# Side-chain swaps in a minibinder against an MmcQ/YjbR family protein

A tyrosine on a surface loop is the landmark of this site, and all three helices of the starting minibinder reached it. The target is an MmcQ/YjbR family DNA-binding protein from Intrasporangiaceae, possibly just one domain of it. Nothing here was measured: the structures and every effect on binding come from computation.

Target sequence: MELGTIRYHALAKEGAWVDAPWEDQEVAKVADKVFCFLSDTWIGVKCAPSREEADEWLHRFPDDATPMPYLRQHGWNSLRLHGGIPDDQLEEAVDESYRLVVDGLPVARRPHGWSAVTGEATGQEAQ

Starting binder, 65 residues: GGEGYSPVFGPNAGNMSPEEAVRRVRRLWEMAVDIDEEELERALREAVRDVKRLNAEAAAEEAAQ

Here is the predicted structure of the unmutated complex.
Amino acid sequence: MELGTIRYHALAKEGAWVDAPWEDQEVAKVADKVFCFLSDTWIGVKCAPSREEADEWLHRFPDDATPMPYLRQHGWNSLRLHGGIPDDQLEEAVDESYRLVVDGLPVARRPHGWSAVTGEATGQEAQ
Amino acid sequence: GGEGYSPVFGPNAGNMSPEEAVRRVRRLWEMAVDIDEEELERALREAVRDVKRLNAEAAAEEAAQ
């Protein structure tokens, strides 16, 4: 999968925006929290609430998934873009990261249309 | 493959002060996790170790050119 495609997928999420917290590091955020780190060859995403569950990615994709440095205990993995992970699973990983991050936000900071009960954005704004 | 993608160093590997690495890891944690002071302390020590290693590797490469 190309970086531009997965970046577009991340930024299509309700309330998503791109930031550069320091030079040469692009991230997708919702409110003030990151849900996807972007680079030419890898993405960084929260795959699960904890390392134990996130390690399923390492078992399934041992050549293309690795614990993300400094964040590994909190369920973050680095996923290789041009490797063996199917495109739809890379997109699902971004979706899950977004869901996990939004679920941890204060209600006032959550994207418009978010369902606290289901943990999903239910759809369109009132437009 | 390999050891994980590092969001902290990127193209600045080998030219980063320990103080900057610490600032980036703190910022990373503010953006990505609920802070646990003990875990953050371990992550900061890891970052200092990593920056020193990467700087030493870069210095060795420069000396060998």
């Amino acid at each position: 999968m190309e970086l531009g495609t997965i970046r577009y997928h991340a930024l299509a999420k309700e309330g998503a925006w791109v930031d550069a917290p320091w030079e040469d590091q692009e991230v997708a955020k919702v409110a003030d929290k990151v849900f996807c780190f972007l680079s030419d060859t890898w993405i960084g995403v929260k795959c699960a609430p904890s390392r134990e569950e996130a390690d399923e990615w390492l078992h399934r994709f041992p050549d293309d998934a690795t614990p993300m440095p400094y964040l590994r205990q909190h369920g973050w993995n680095s996923l290789r873009l041009h490797g063996g992970i199917p495109d739809d699973q890379l997109e699902e990983a971004v979706d899950e990261s977004y869901r996990l991050v939004v679920d941890g936000l204060p209600v006032a900071r959550r994207p418009h249309g978010w369902s606290a009960v289901t943990g999903e954005a239910t759809g369109q704004e009132a437009q | 493959g390999g050891e994980g993608y590092s969001p902290v160093f990127g193209p600045n590997a080998g030219n980063m002060s320990p103080e900057e690495a610490v600032r980036r890891v703190r910022r990373l944690w503010e953006m990505a996790v609920d802070i646990d002071e003990e875990e953050l302390e371990r992550a900061l020590r890891e970052a200092v170790r990593d920056v020193k290693r990467l700087n030493a590797e870069a210095a060795a490469e420069e000396a060998a050119q």

That tyrosine is the target's Y70. Each design below was made from, and compared with, the best one so far, called the parent. All swaps are in the binder.

## Design 1: P7L and M31I

P7, in helix 1, lay against the target's F37 and M68 and made a backbone hydrogen bond to W22. M31, in helix 2, touched the target's P21, W22, K29 and V34, and bonded backbone to backbone with V34.

The design ranked better and became the parent. L7 gave up the hydrogen bond but extended to the target's W42, I43 and S78, while I31 kept everything except W22. The binder's Y5 also shifted toward P69 and Y70. Leucine probably filled the largely nonpolar patch better than proline, though the swaps share the credit.

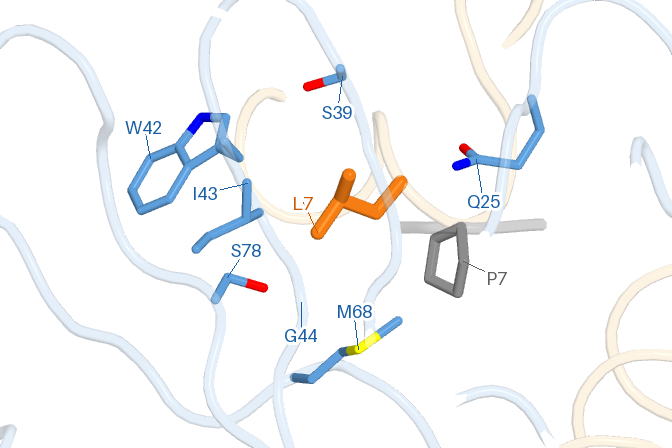
P7L beside target W42, I43 and M68, with the old side chain gray, the new one orange and target residues blue. Dashes in these pictures mark polar contacts in a single prediction; the description keeps to bonds found in a majority of the models.

## Design 2: G4P and R24I

G4, in helix 1, only grazed the target's P69 and S78, while R24, in helix 2, rested on W22. This pair ranked worse. P4 settled against the target's W42, T66, P69 and S78, and I24 stayed on W22, but the binder's W29 lost its hydrogen bond to the Y70 backbone. That loss may have outweighed the added packing.

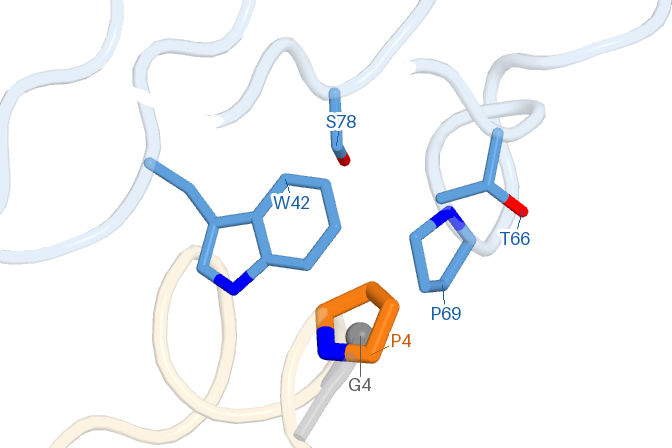
G4P with target W42, T66, P69 and S78.

## Design 3: G4R and Y5N

Here the lightly engaged G4 changed along with its neighbor Y5, which lay on the target's P69 and Y70. The result ranked far worse and could not be placed reliably on the target. Losing an aromatic ring from that loop is a plausible cause, as is the bulk of the new arginine.

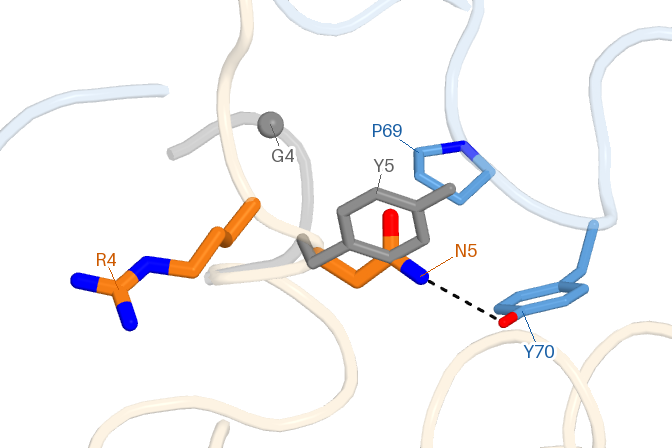
Y5N and G4R with target P69 and Y70.

## Design 4: I35V and A43V

I35, in the loop after helix 2, had no lasting contact with the target, and A43, in helix 3, just brushed Y70. The ranking hardly moved, and the parent stayed. V43 now leaned on Y70 and V35 remained out of contact, so extra contact with the tyrosine brought no evident gain.

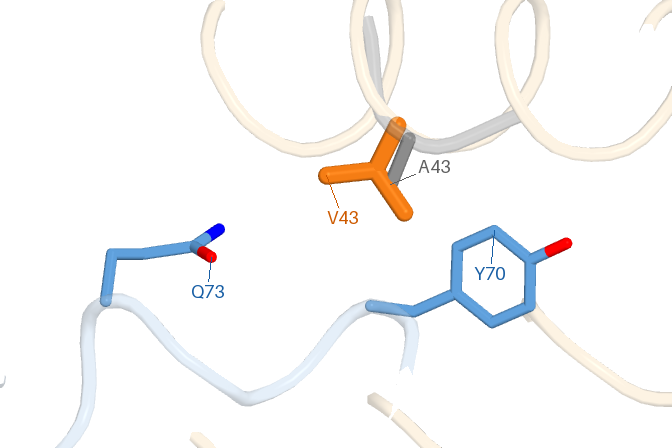
A43V with target Y70 and Q73.

## Design 5: I31V and E39L

I31 sat against the target's P21, K29 and V34, with its backbone bonded to V34. E39, in helix 3, lay against the target's H74 and hydrogen bonded to it.

With both swapped, the design ranked far worse, and no dependable complex emerged. Valine is a carbon short of isoleucine, and leucine's side chain cannot hydrogen bond to histidine, so either could have undermined the fit.

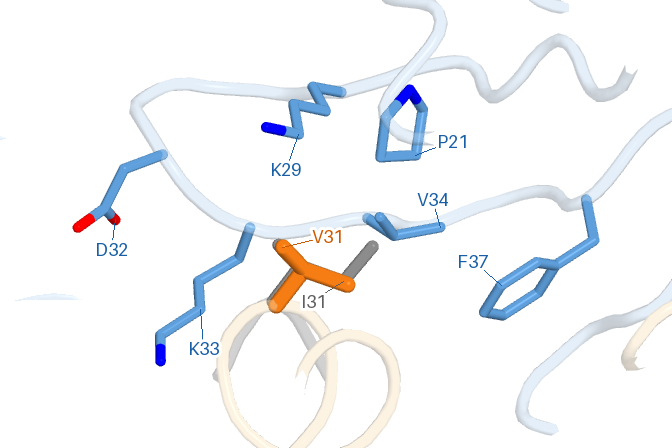
I31V with target P21, K29 and V34.

## Design 6: L7I and E46Q

L7 occupied the patch formed by the target's F37, W42, I43, M68 and S78, and E46, in helix 3, touched Y70. These conservative swaps ranked worse. I7 traded the target's S78 for S39, Q46 stayed on Y70, and the binder's W29 packed on Y70 and L71 but lost its hydrogen bond. Isoleucine's branch near the backbone may fit less well, or the glutamate's charge may have mattered.

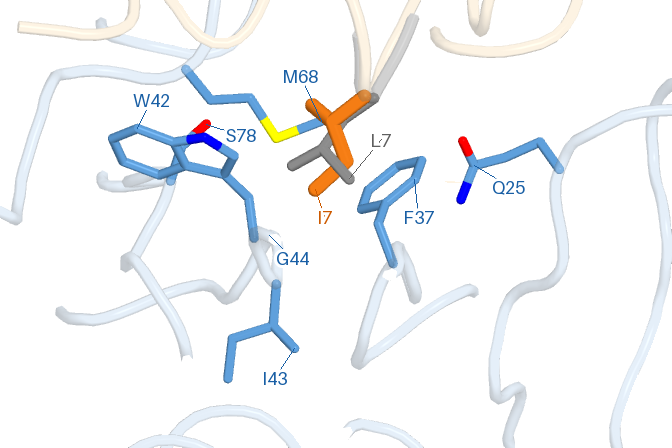
L7I with target F37, W42, I43 and M68.

## Design 7: G4P and L7P

Two prolines went into helix 1, replacing the peripheral G4 and the well-packed L7. The design ranked worse than the parent. P7 regained its backbone bond to the target's W22 but lost W42, I43 and S78, and P4 only skimmed T66. The binder's Y5 moved off P69 and Y70, back toward W42 and S78. This partial return to the starting arrangement suggests that leucine's reach was worth more than the bond.

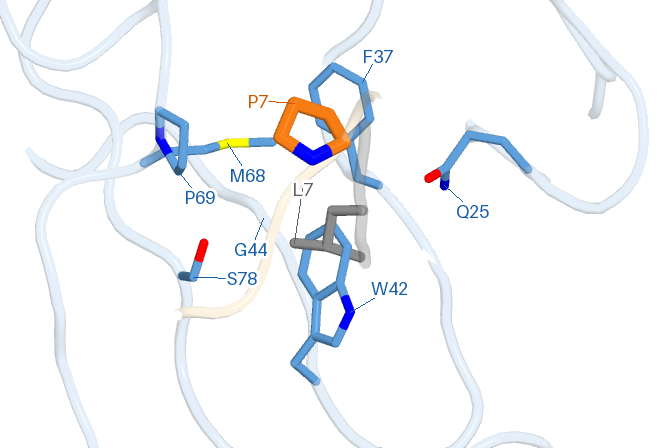
L7P with target F37, W42, M68 and P69.

## Design 8: R24N and V25T

These helix 2 neighbors each met an aromatic ring of the target, R24 on W22 and V25 on Y70. Swapping both ranked far worse. N24 and T25 barely reached their rings, and the binder's L7 slipped off I43 and M68. Short polar side chains probably cover those rings poorly compared with valine or arginine's long carbon stem.

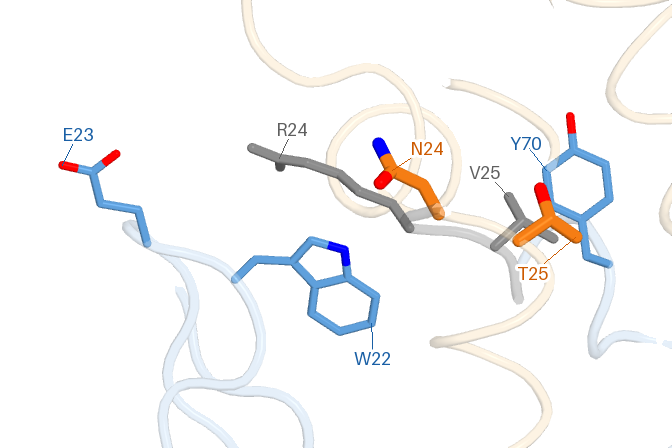
R24N and V25T with target W22, E23 and Y70.

## Design 9: E3V and L7A

E3, in helix 1, lay on the target's W42 and formed a salt bridge with R80, while L7 filled the neighboring patch. The outcome was a worse ranking. V3 made no consistent contact, A7 only grazed its surroundings, and the binder's W29 lost its hydrogen bond. A missing charge pair and an underfilled patch could both have contributed.

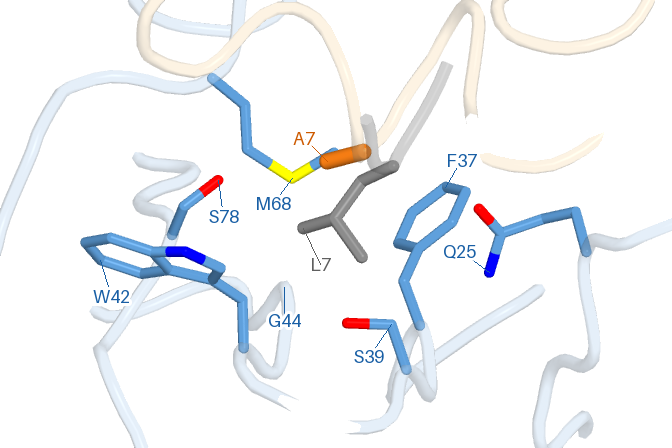
L7A with target F37, W42, M68 and S78.

## Design 10: Y5R and E46Q

Y5 and E46 both touched the target's Y70, from helices 1 and 3, and Y5 also covered P69. This combination ranked worse. R5 kept only P69, while Q46 remained on Y70. The binder's R27 gained a salt bridge to the target's D19, but L7 lost I43 and W29 lost its hydrogen bond. Arginine seems a poor substitute for the ring, although E46Q may share the blame.

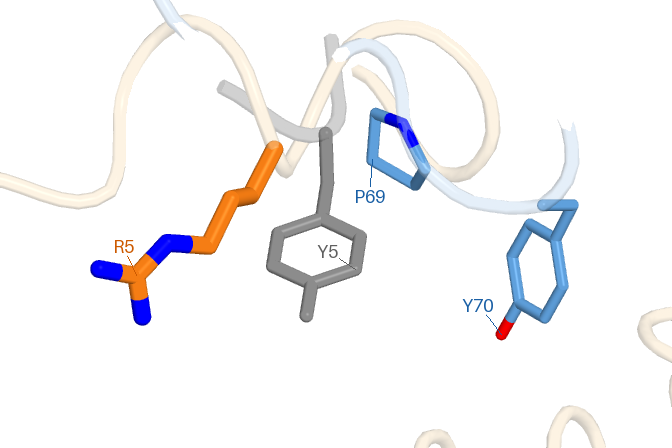
Y5R with target P69 and Y70.

## Design 11: R24I, R27I and L28Q

All three helix 2 residues touched the target's W22. R27 also sat close to the like-charged K29, and L28 reached F37, Y70 and L71.

The triple swap ranked better and became the new parent. Both isoleucines lay on W22, with I27 also reaching P21. Q28 left Y70, kept the other contacts and hydrogen bonded to the target's P69 backbone. The binder's R23 also formed a salt bridge with the target's E23.

Relieving charge repulsion and giving a backbone group a partner are both reasonable explanations, though neither was tested alone. R24I had also appeared in the poorer design 2, so its own value is unclear.

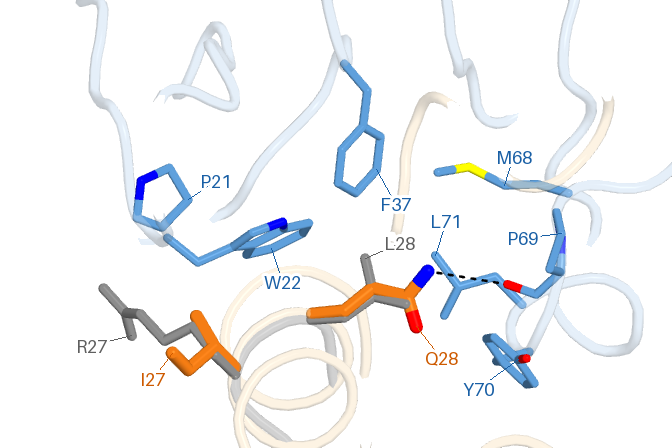
L28Q and R27I with target P21, W22, F37, P69 and L71.

## Design 12: F9W, I31S and A43W

F9, in helix 1, rested on the target's Y70, A43 brushed the same ring, and I31 lay against P21, K29 and V34. The design ranked far worse, with no trustworthy placement. Two tryptophans may have crowded Y70, and serine would offer little of isoleucine's nonpolar surface.

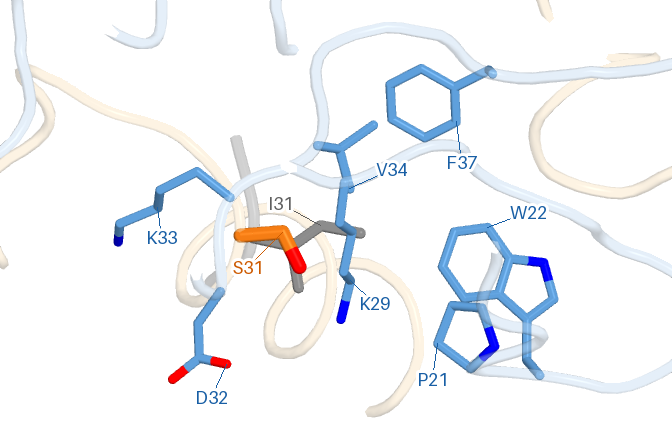
I31S with target P21, W22, K29 and V34.

## Design 13: E39L and D50Y

Both helix 3 carboxylates made hydrogen bonds, E39 to the target's H74 and D50 to Y70. Replacing them ranked far worse and left the binding mode uncertain. E39L had now appeared twice with this result, which casts suspicion on it, but a bulky tyrosine at 50 could also have been disruptive.

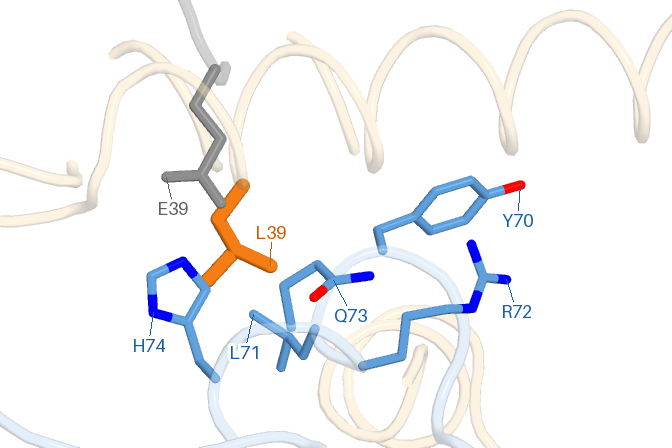
E39L, laid onto the earlier design's pose, with target Y70, R72 and H74.

## Design 14: Y5R and V8W

Y5 and V8, both in helix 1, lay on the target's P69 and Y70, and V8 made a backbone hydrogen bond to W22. This one ranked far worse. R5 had no stable contact, W8 kept only Y70, and the binder's L7 lost I43. Tryptophan may have been too large to let the helix sit closely, compounding the loss of Y5.

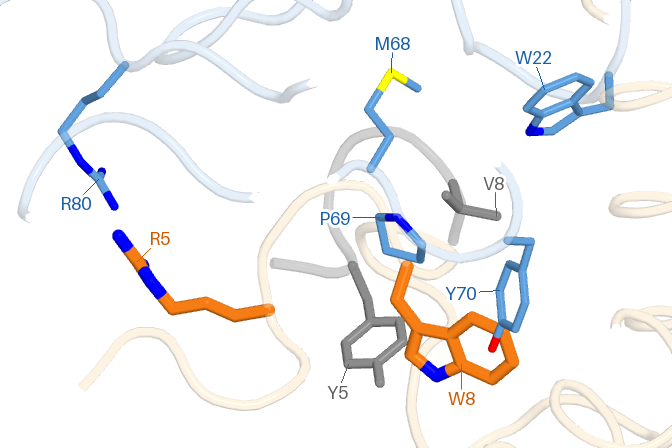
V8W and Y5R with target W22, P69 and Y70.

## Design 15: F9L, E30H and D50N

F9 and D50 both met the target's Y70, D50 with a hydrogen bond. E30, in helix 2, bonded through its backbone to the target's K33. Together the swaps ranked far worse, and the complex could not be modelled with confidence. Altering two partners of Y70 is one possible cause, and removing negative charge near K33 is another.

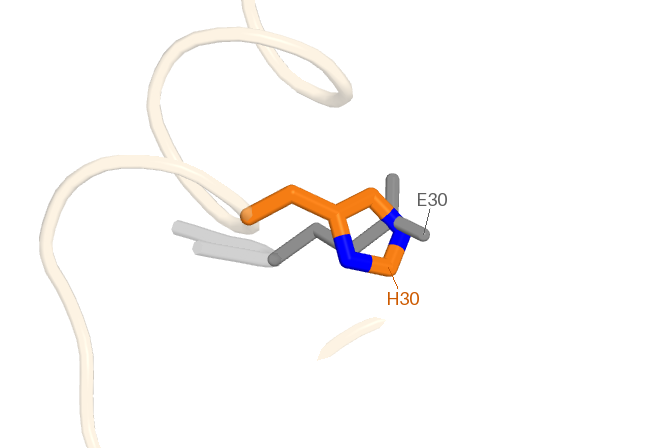
E30H, with no target residue close enough to be drawn.

## Design 16: G2P and I35V

Neither G2, at the start of helix 1, nor I35, in the loop, had a steady hold on the target. The design ranked better, and both swaps were carried forward. P2 and V35 were also out of contact, so the contacts do not explain the gain. Proline might steady the start of the helix, but that is a guess.

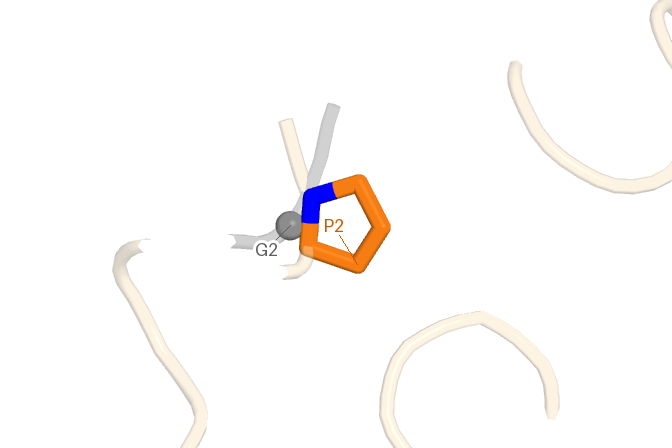
G2P, with no target residue near enough to be shown.

## Design 17: V25T, E30K and V33A

V25 touched the target's Y70, E30 made its backbone bond to K33, and the binder's loop residue V33 leaned on H74. The ranking was far worse, yet all those contacts survived, so they offer little explanation. A lysine near the target's K33 could be repelled, and both designs carrying V25T fared badly, hinting that Y70 prefers a nonpolar neighbor there.

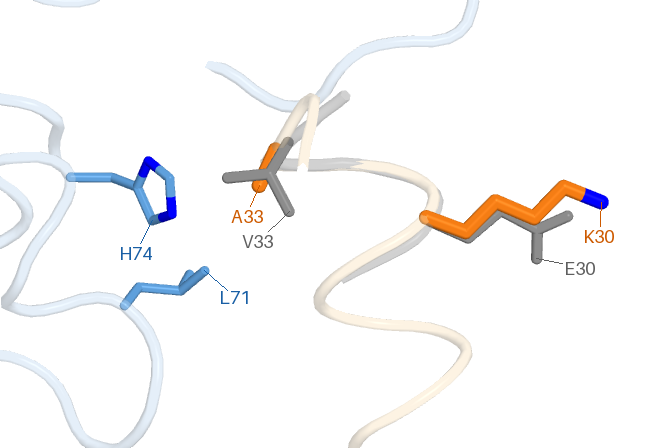
V33A and E30K with target L71 and H74.

## Design 18: E3D and D34Y

E3 lay on the target's W42 and paired with R80, while the binder's loop residue D34 paired with K33. The swaps ranked worse. D3 lost its salt bridge and scarcely reached W42, and Y34 merely packed against K33. Aspartate kept the charge at position 3 but apparently lacked the length, while tyrosine at 34 had no charge to offer.

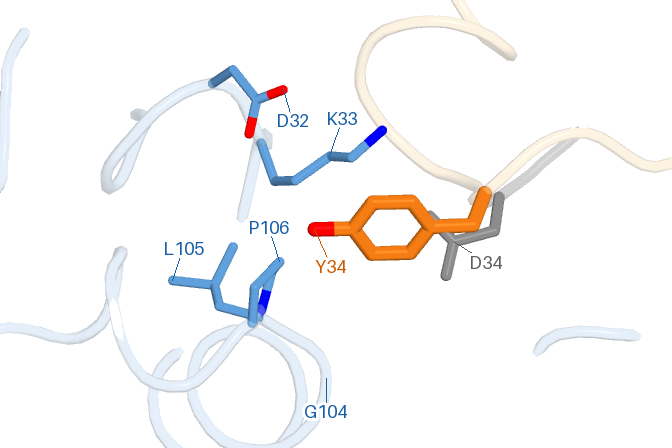
D34Y with target D32, K33 and P106.

## Design 19: E3Y and E39S

These glutamates sat at separate edges of the site, E3 on the target's W42 and R80, and E39 on H74. The design ranked worse. Y3 only brushed W42, S39 lost steady contact, and the binder's D34 lost its salt bridge to K33. Both positions seem to benefit from glutamate's combination of length and charge.

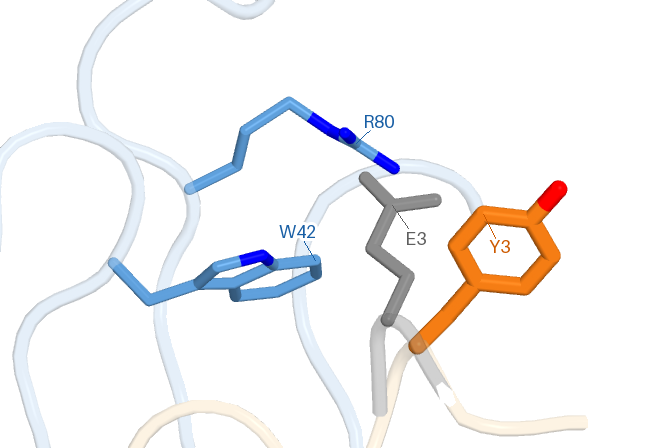
E3Y with target W42 and R80.

## The best design

Design 16 was the best overall and ranked far better than the start, with a confidently predicted interface. It carried G2P, P7L, R24I, R27I, L28Q, M31I and I35V.

Final binder: GPEGYSLVFGPNAGNMSPEEAVRIVRIQWEIAVDVDEEELERALREAVRDVKRLNAEAAAEEAAQ

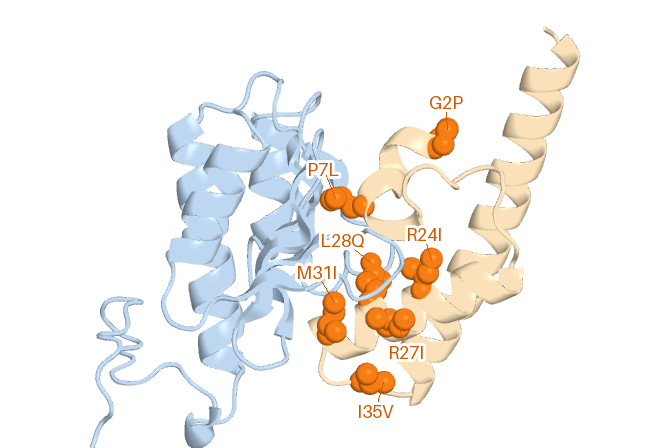
The final complex, with the target pale blue, the binder pale orange and side chains that differ from the start as orange spheres.

## What this target wants

The predictions favor a closely fitted collar around the target's Y70: aromatic rings at binder positions 5 and 9, valines at 8 and 25, and hydrogen bonds from W29 and D50. They favor leucine at 7 for the target's F37, W42, I43 and M68 patch, and isoleucine at 31, where the backbone pairs with the target's V34. The target's W22 was well served by isoleucines at 24 and 27, together with a glutamine at 28 that reached the P69 backbone.

Around the edges, the predictions favor acidic residues: E3 for the target's R80, D34 for K33, E39 for H74 and E46 for R72. They disfavor shrinking positions 7 or 31, putting short polar side chains at 24 and 25, adding tryptophans around Y70, and placing positive charge near the target's K29 or K33. Every swap was tested alongside others, so these preferences are inferred from combinations.